# Fitting a helical minibinder to a DciA family protein

A tryptophan sits on one of the helices of our target, a DciA family protein from Streptomycetaceae, offering both a broad ring to lean on and an NH for hydrogen bonding. Leucines, valines and several polar and charged side chains make up most of the remaining site. The binder is an 84-residue design with three helices.

The target sequence: MSLRTPEWFAPLDRWWLPAVGQDLARNVTPLGLDGQDRLHLTCSTRVWQIQTRLLEQPLTTRVNRCTPQTVAGIVAHVAGQR

The starting binder: SDEEKIIDKIIKQLSKIASILTAPGGGSFKFFKELYKKIEKVEKFVTKELKKSKGNKKLEKLLKKIKKFLKFLKKEVKKELKKN

This is the structural model for those sequences.
């Protein structure tokens, strides 16, 4: 599966940080959008993955307030997992 | 909205707890005891908001899931406390 990074994606400090806050942004990093426009995230630990999945709906809402494109949801991975 | 403010506060508190729990280098026994107290404080807040949310099915469902996650976090902290 290949991920897309549209032009608005690169400056994470302009959309990701204000959407999710500093603590989460330090531990959960956006990777790109899949073919279903879901935002793929890499989490530093399993704890962050579980929290991010639990909060999918409110996090998606907050992201969509800060991005020019509507994302359909999130997909959370742990760093180093295949 | 009041719902958005409640959810924003919870996200901030959960993110702070997770940040402390997963910090590089781990922590001391006292560090994890303080974290446990913080989790209990967030549990009290969530329980209070859950009682207020009767009739709001979406918020109730989310708060119940958050309460379950807080129990999971307490178990993880207890594992760290047992290592000492």
């Amino acid at each position: 599966m290949s991920l897309r990074t549209p032009e608005w994606f690169a400056p994470l400090d302009r959309w990701w940080l204000p959407a999710v806050g500093q603590d989460l942004a330090r531990n959960v990093t956006p990777l790109g959008l899949d073919g279903q426009d879901r935002l793929h995230l890499t989490c530093s630990t399993r704890v962050w993955q579980i929290q991010t999945r639990l909060l999918e709906q409110p996090l998606t809402t907050r992201v969509n307030r800060c991005t020019p494109q509507t994302v359909a949801g999130i997909v959370a991975h742990v760093a180093g997992q295949r | 909205s009041d719902e958005e403010k409640i959810i924003d506060k919870i996200i901030k508190q959960l993110s702070k707890i997770a940040s402390i729990l997963t910090a590089p280098g781990g922590g001391s026994f006292k560090f994890f005891k303080e974290l446990y107290k913080k989790i209990e404080k967030v549990e009290k807040f969530v329980t209070k908001e859950l009682k207020k949310s009767k009739g709001n099915k979406k918020l109730e469902k989310l708060l119940k899931k958050i309460k379950k996650f807080l129990k999971f976090l307490k178990k993880e902290v207890k594992k760290e406390l047992k290592k000492n």

All structures and binding outcomes here are computed by a model that judges predicted interfaces, and none is measured.

At the start, binder helix 1 runs from the target's R65 and R62, past L55, to that tryptophan, W48. Helix 3 covers the target's I50, Q51 and L54. Each round changes the reference, meaning the best design so far, and is compared with it.

## 1. What does isoleucine do at position 19?

S19I replaces a helix 1 serine that lies against the target's D23 and W48. The variant comes out behind in the prediction and is set aside.

I19 keeps the same neighbours, but contacts shift along the helix. The binder's E4 and L14 gain interactions, while I11 loses the target's L55, T22 loses V47, and S15 loses its hydrogen bond to Q51. A bulky, branched side chain may nudge the helix out of place.

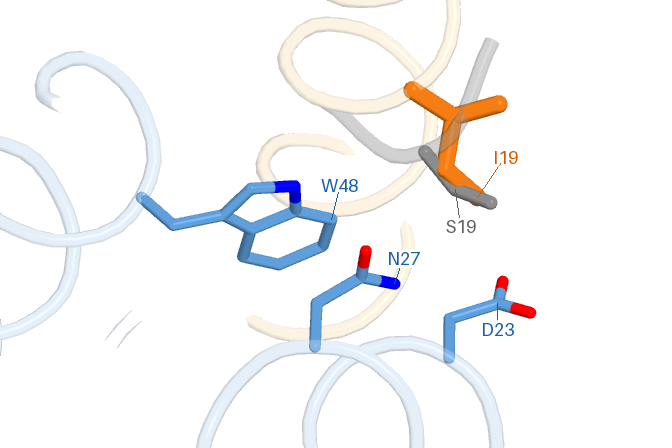
S19I beside the target's D23, N27 and W48, with the old side chain gray, the new one orange and target residues blue. Throughout, dashed lines are the polar contacts of just the one model drawn; a bond that most other predictions lack is treated as absent in the text.

## 2. How does an aromatic ring fare at position 11?

The binder's I11, on helix 1, rests on the target's L55 and R62. With I11F, the design comes out ahead in the prediction and becomes the reference.

F11 keeps those partners and reaches the target's V20, L24 and L59 too, while the binder's I66 picks up L54 and L55. The ring probably fills a hydrophobic pocket that isoleucine is too short to span.

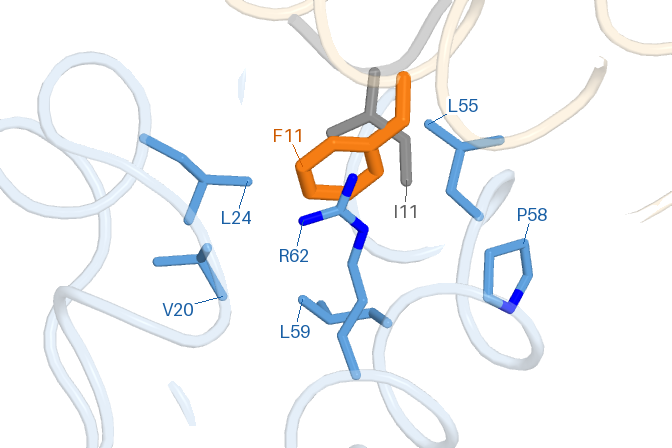
I11F among the target's V20, L24, L55, P58, L59 and R62.

## 3. What does alanine do at position 19?

S19A removes the hydroxyl from the serine next to the target's D23 and W48. The prediction is about level, so serine stays.

Alanine touches the same residues. Taken with round 1, this suggests that small size matters more here than the hydroxyl.

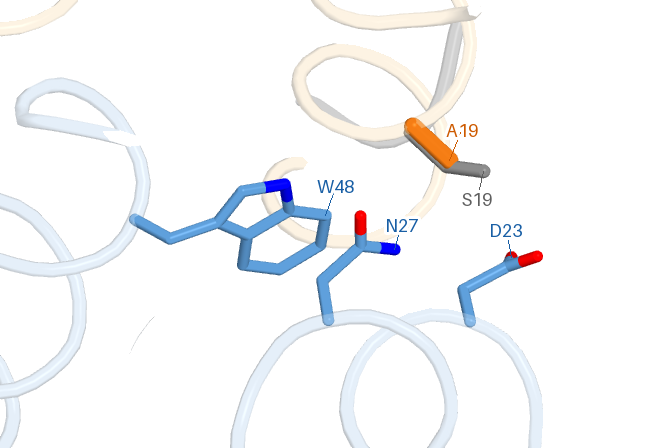
S19A with the target's D23, N27 and W48.

## 4. What happens with a charge reversal and an added hydroxyl?

K65D/F69Y alters helix 3, where K65 lies on the target's L54 and F69 covers I50, Q51 and L54. The pair comes out ahead in the prediction, and both changes join I11F in the reference.

Y69 retains the ring contacts and adds a hydrogen bond to the target's Q51, whereas D65 only grazes L54. On helix 1, L14 gains contact with L55 and a backbone hydrogen bond to Q51, and S19 bonds to D23. Both S15 and S19 lose their packing against W48, and S15 gives up its Q51 bond. Tyrosine plausibly suits a patch that mixes greasy and polar groups, but neither change is tested alone, so the credit belongs to the pair.

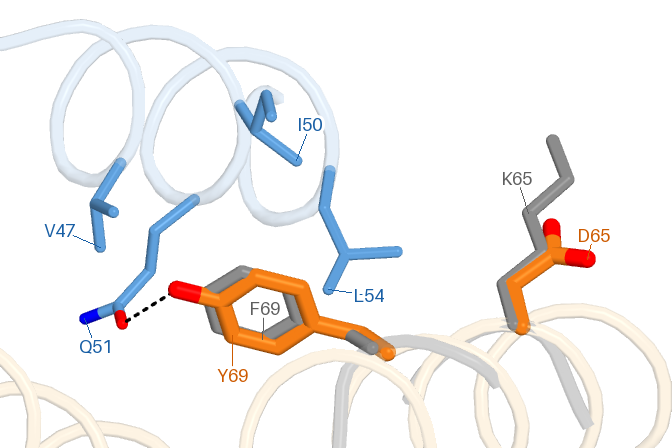
K65D/F69Y facing the target's V47, I50, Q51 and L54.

## 5. How do proline and leucine sit in helix 1?

F11P/A18L replaces the ring in the target's V20, L24, L55, L59 and R62 pocket, along with the alanine against W48. In the prediction it comes out far behind and is dropped.

The model cannot place this binder reliably, so there are no new contacts to read. Proline would vacate the pocket and disturb the helix backbone, and leucine might crowd W48. Either or both could be responsible.

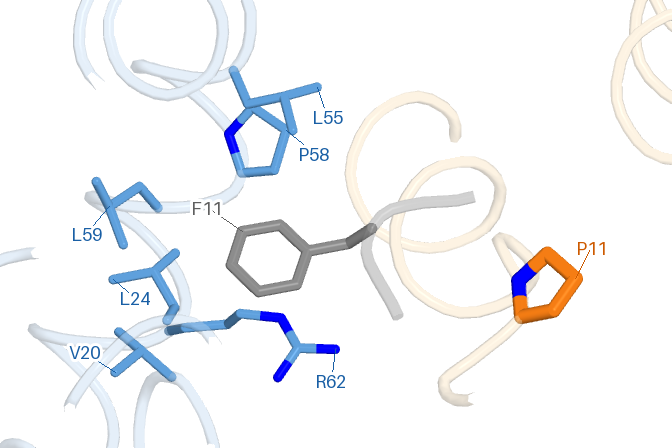
F11P, laid onto the earlier design's pose, with the target's V20, L24, L55, P58, L59 and R62.

## 6. What does glycine do at position 18?

A18G removes the methyl group that the binder sets against the target's W48. This design comes out behind in the prediction, and alanine stays.

G18 only brushes W48 and Q51. On helix 3, I66 loses the target's L55 and F72 loses I50. The methyl likely provides a snug contact with the tryptophan, and glycine's flexibility may also loosen the helix.

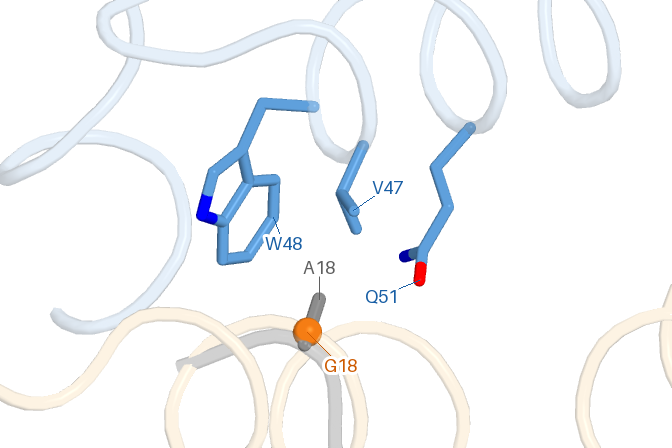
A18G near the target's V47, W48 and Q51.

## 7. What does an amide do at position 15?

The binder's S15 now makes only glancing contact with the target's D23, L24, W48 and Q51. S15N leaves the prediction about even and is not adopted.

N15 settles against L24 and W48 and hydrogen bonds to Q51. However, the binder's S19 loses its bond to D23, and I66 loses L55. The gains and losses may cancel.

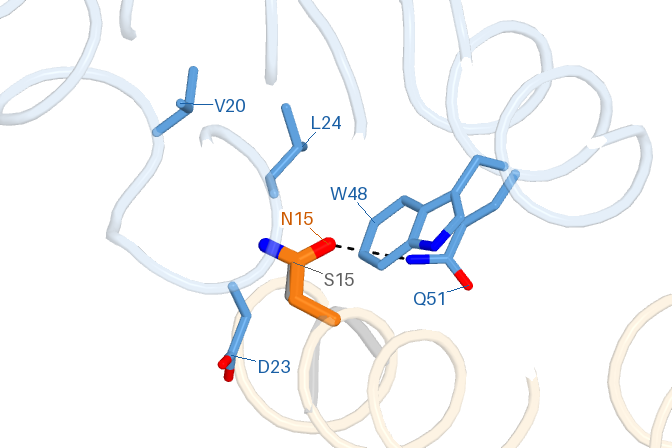
S15N among the target's V20, D23, L24, W48 and Q51.

## 8. How do acidic residues fare at positions 12 and 69?

K12E/Y69D replaces a lysine at the fringe of the target's R62 and the tyrosine that covers I50, Q51 and L54 and bonds to Q51. The result comes out far behind in the prediction and is discarded.

No dependable binding arrangement emerges. Swapping a large ring for a short, charged side chain beside hydrophobic residues is the likelier cause, though K12E cannot be cleared.

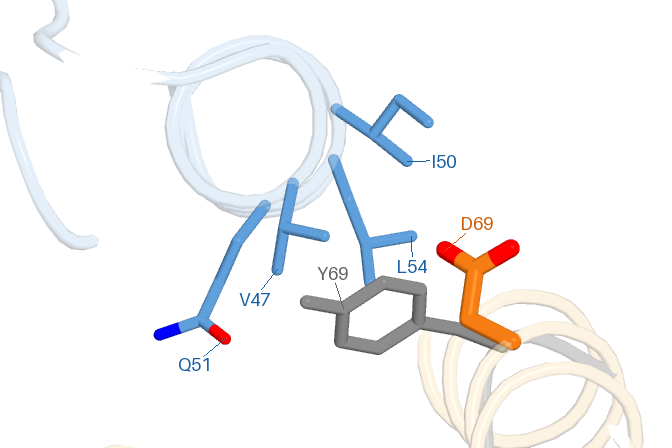
Y69D, laid onto the earlier design's pose, with the target's V47, I50, Q51 and L54.

## 9. Does the charge at position 43 matter?

E43Q neutralizes a helix 2 glutamate that has no lasting contact with the target. The prediction hardly moves, and the reference stands.

Glutamine stays clear of the target too, which probably explains the indifference.

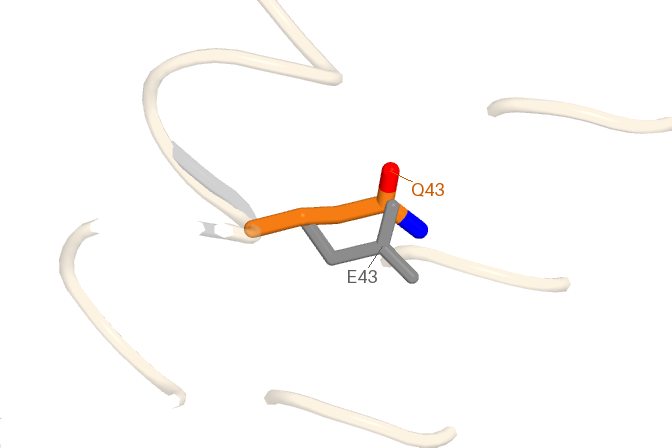
E43Q, with no target residue close enough to draw.

## 10. What does a shorter side chain do at position 21?

L21A trims the helix 1 leucine that rests on the target's V47. It comes out behind in the prediction, so leucine remains.

A21 makes no consistent contact with the target, and a new contact between the binder's L14 and Q51 does not compensate. Covering V47 apparently takes more hydrophobic reach than a methyl group offers.

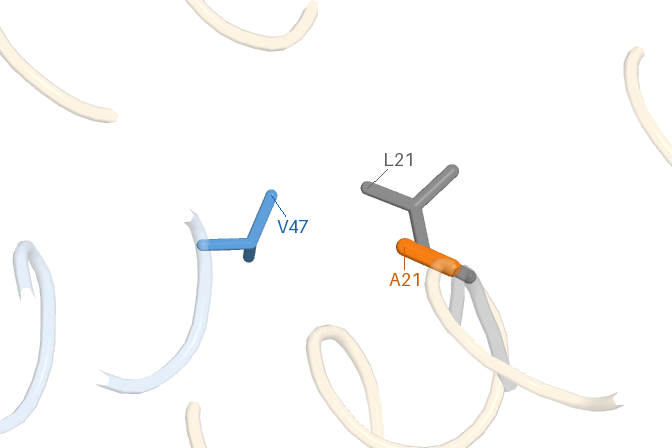
L21A beside the target's V47.

## 11. Does the lysine at position 83 matter?

K83A changes a residue at the end of helix 3 with no regular target partner. Variant and reference come out about level in the prediction, and the lysine stays.

A83 finds no partner either, as expected for a position off the interface.

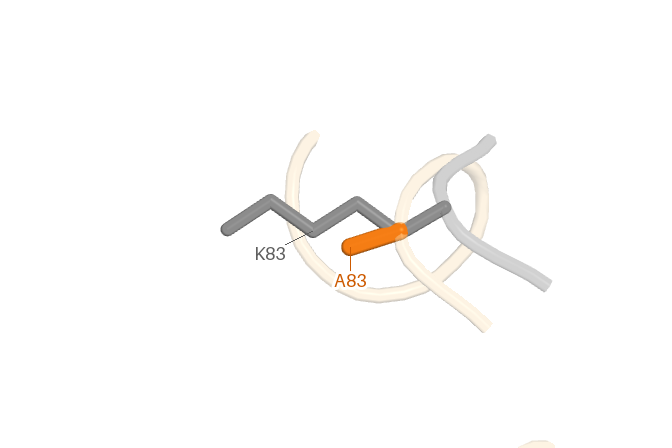
K83A, with no target residue within drawing range.

## 12. What happens when S15N is paired with L81I?

S15N/L81I combines a change at the serine skimming the target's D23, L24, W48 and Q51 with one at a helix 3 leucine off the interface. The predicted result is much the same as the reference, so neither is kept.

N15 again meets L24 and W48 and bonds to Q51, while I81 stays out of contact. The binder's I66 loses L55, and its K12 sits near the target's like-charged R62, which may offset any benefit.

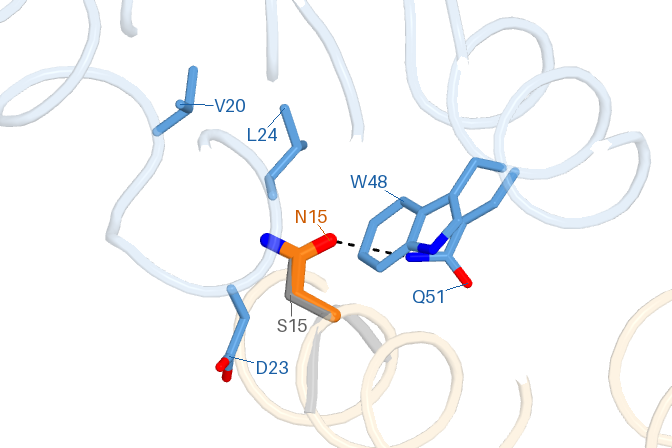
S15N from S15N/L81I, with the target's V20, D23, L24, W48 and Q51.

## 13. What happens when A18G is paired with I10L?

I10L/A18G changes a helix 1 isoleucine with no stable target contact and the alanine against the target's W48. The pair comes out behind in the prediction and is left out.

L10 gains no partner, and G18 scarcely reaches W48 and Q51. The binder's I66 and F72 lose L55 and I50, just as in round 6, so the glycine is probably enough to explain the result.

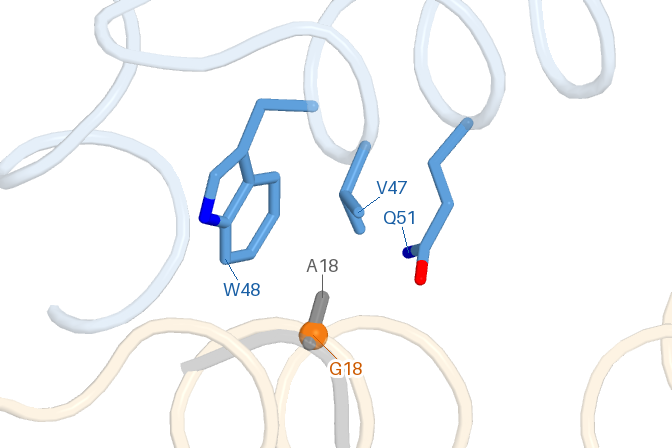
A18G from I10L/A18G, with the target's V47, W48 and Q51.

## 14. What happens when S15N is paired with N84H?

S15N/N84H changes the serine loosely adjoining the target's D23, L24, W48 and Q51, plus the binder's last residue, which has no settled target contact. The prediction shows little difference, and the reference is unchanged.

N15 repeats its contacts with L24, W48 and Q51, and the binder's I66 again loses L55. H84 stays off the interface and seems to add nothing.

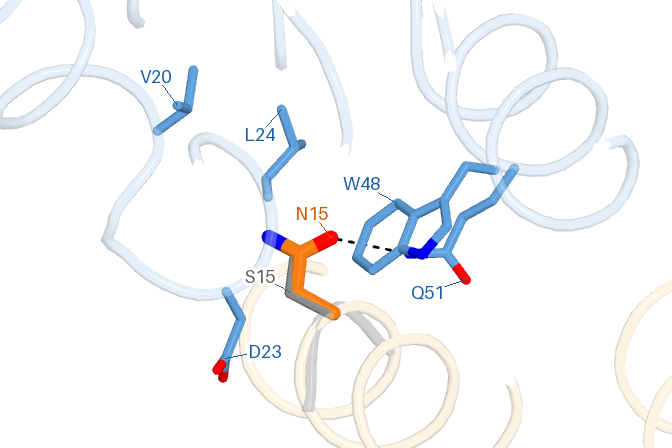
S15N from S15N/N84H, with the target's V20, D23, L24, W48 and Q51.

## 15. What happens when S15N is paired with K33L?

S15N/K33L changes the same lightly engaged serine and a helix 2 lysine that does not reliably meet the target. The variant comes out roughly even in the prediction and is not carried forward.

L33 remains out of contact. N15 touches the target's L24 and W48 and bonds to Q51, this time with no losses elsewhere. The contacts do not explain the lack of gain, a reminder that an extra hydrogen bond need not strengthen predicted binding.

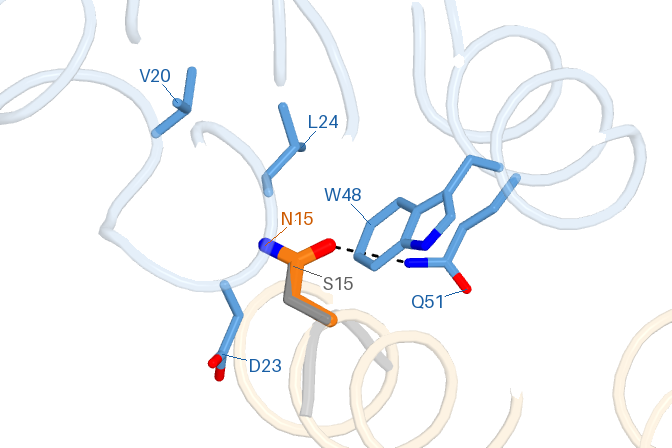
S15N from S15N/K33L, with the target's V20, D23, L24, W48 and Q51.

## 16. How do isoleucine at 11 and valine at 22 fare together?

F11I/T22V replaces the ring in the target's leucine-lined pocket and a helix 1 threonine that touches T45, V47 and W48 and hydrogen bonds to W48. It comes out far behind in the prediction, and the reference holds.

I11 reaches only L55 and R62. V22 keeps T45 and V47 but loses W48 altogether. Elsewhere, the binder's S19 loses D23 and I66 loses L55, while S15 gains W48 and L62 gains P58. Valine has threonine's shape without its hydroxyl, so the missing hydrogen bond may compound the underfilled pocket.

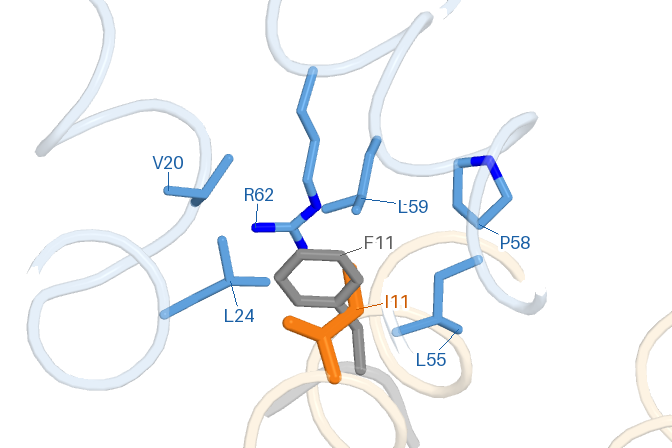
F11I from F11I/T22V, with the target's V20, L24, L55, P58, L59 and R62.

## 17. How do isoleucine at 11 and valine at 16 fare together?

F11I/K16V replaces the same pocket-filling ring and a helix 1 lysine that just grazes the target's D23. In the prediction this pair comes out behind, and it is not kept.

I11 again misses the target's V20, L24 and L59, and V16 remains marginal to D23. The binder's S15, K58 and L62 gain contacts, but S19 loses D23 and T22 no longer nestles against W48. Round 2 points to the lost ring as the main cost. The steeper fall in round 16 hints that T22 matters too, though T22V is never tried alone.

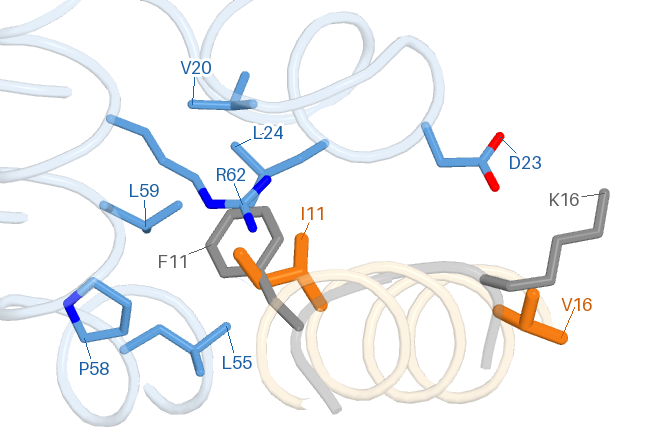
F11I/K16V with the target's V20, D23, L24, L55, P58, L59 and R62.

## 18. What does arginine do at position 5?

K5R swaps a helix 1 lysine that has no persistent target contact. The two designs come out about level in the prediction, so lysine stays.

Arginine keeps the charge and likewise finds no partner, leaving little reason for a difference.

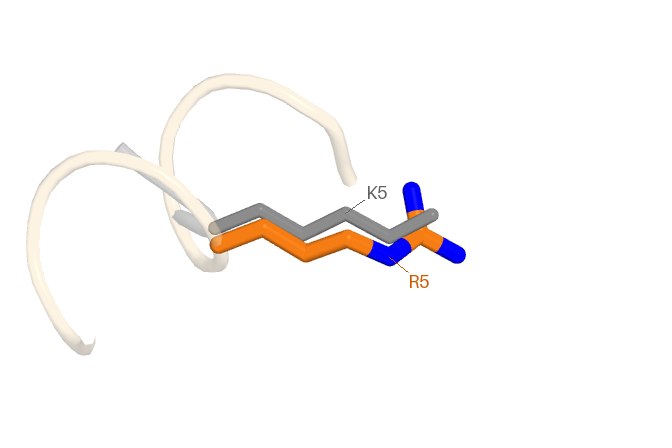
K5R, with no target residue near enough to show.

## 19. What happens when the hydrophobic residues on helix 3 are reshaped?

L62I/I66A changes the binder's L62, which skims the target's L54, and I66, which lies on L54 and L55. The prediction is essentially unchanged, and the pair is not adopted.

I62 meets the target's Q57 and P58, while A66 keeps only a faint touch on L55. On helix 1, S15 and S19 regain W48 and S15 bonds to Q51, but F11 loses L55 and L14 loses its backbone bond to Q51. The interface seems to trade one set of contacts for another.

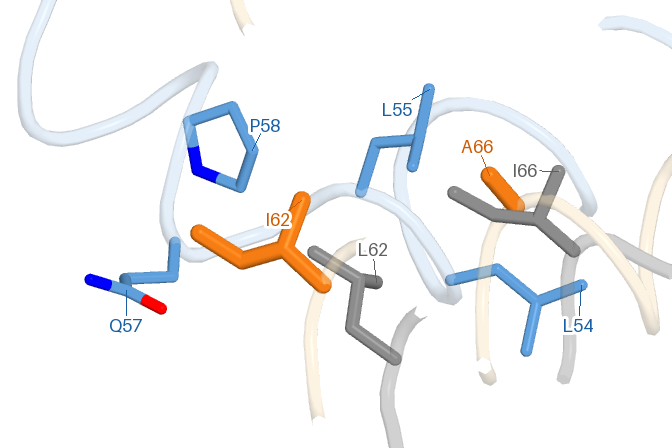
L62I/I66A with the target's L54, L55, Q57 and P58.

## What this target wants from a binder

The best design is the round 4 reference, carrying I11F/K65D/F69Y. It comes out far ahead of the start in the prediction, and its modelled interface is confident.

The final binder: SDEEKIIDKIFKQLSKIASILTAPGGGSFKFFKELYKKIEKVEKFVTKELKKSKGNKKLEKLLKDIKKYLKFLKKEVKKELKKN

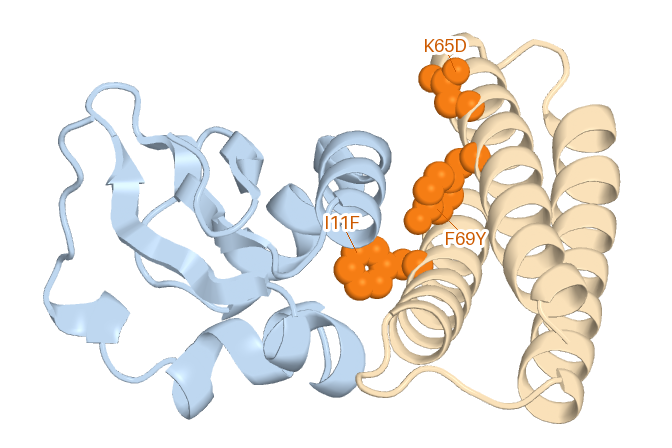
The final complex, with the target pale blue, the binder pale orange and the side chains that differ from the start as orange spheres.

The predictions favor a large hydrophobic side chain at binder position 11, where phenylalanine spans the target's V20, L24, L55, L59 and R62. They also favor tyrosine at 69, paired here with aspartate at 65, to cover I50 and L54 and hydrogen bond to Q51.

Around the target's W48 and V47, the modelled preference is for alanine at binder position 18, a small residue at 19, leucine's reach at 21 and probably threonine's hydroxyl at 22. Serine and asparagine serve about equally at 15.

The binder's E4 and D8 form salt bridges to the target's R65 and R62, and I7, L14 and F72 cover P58, L55 and I50, though none of these positions is varied. I66 also touches the target but can shrink when L62I accompanies it.

The predictions argue against shrinking positions 11, 18 or 21 and against isoleucine's bulk at 19. Proline at 11 and aspartate at 69 are suspect as well, although each appears only alongside another change. The changes tried away from the interface bring no predicted gain.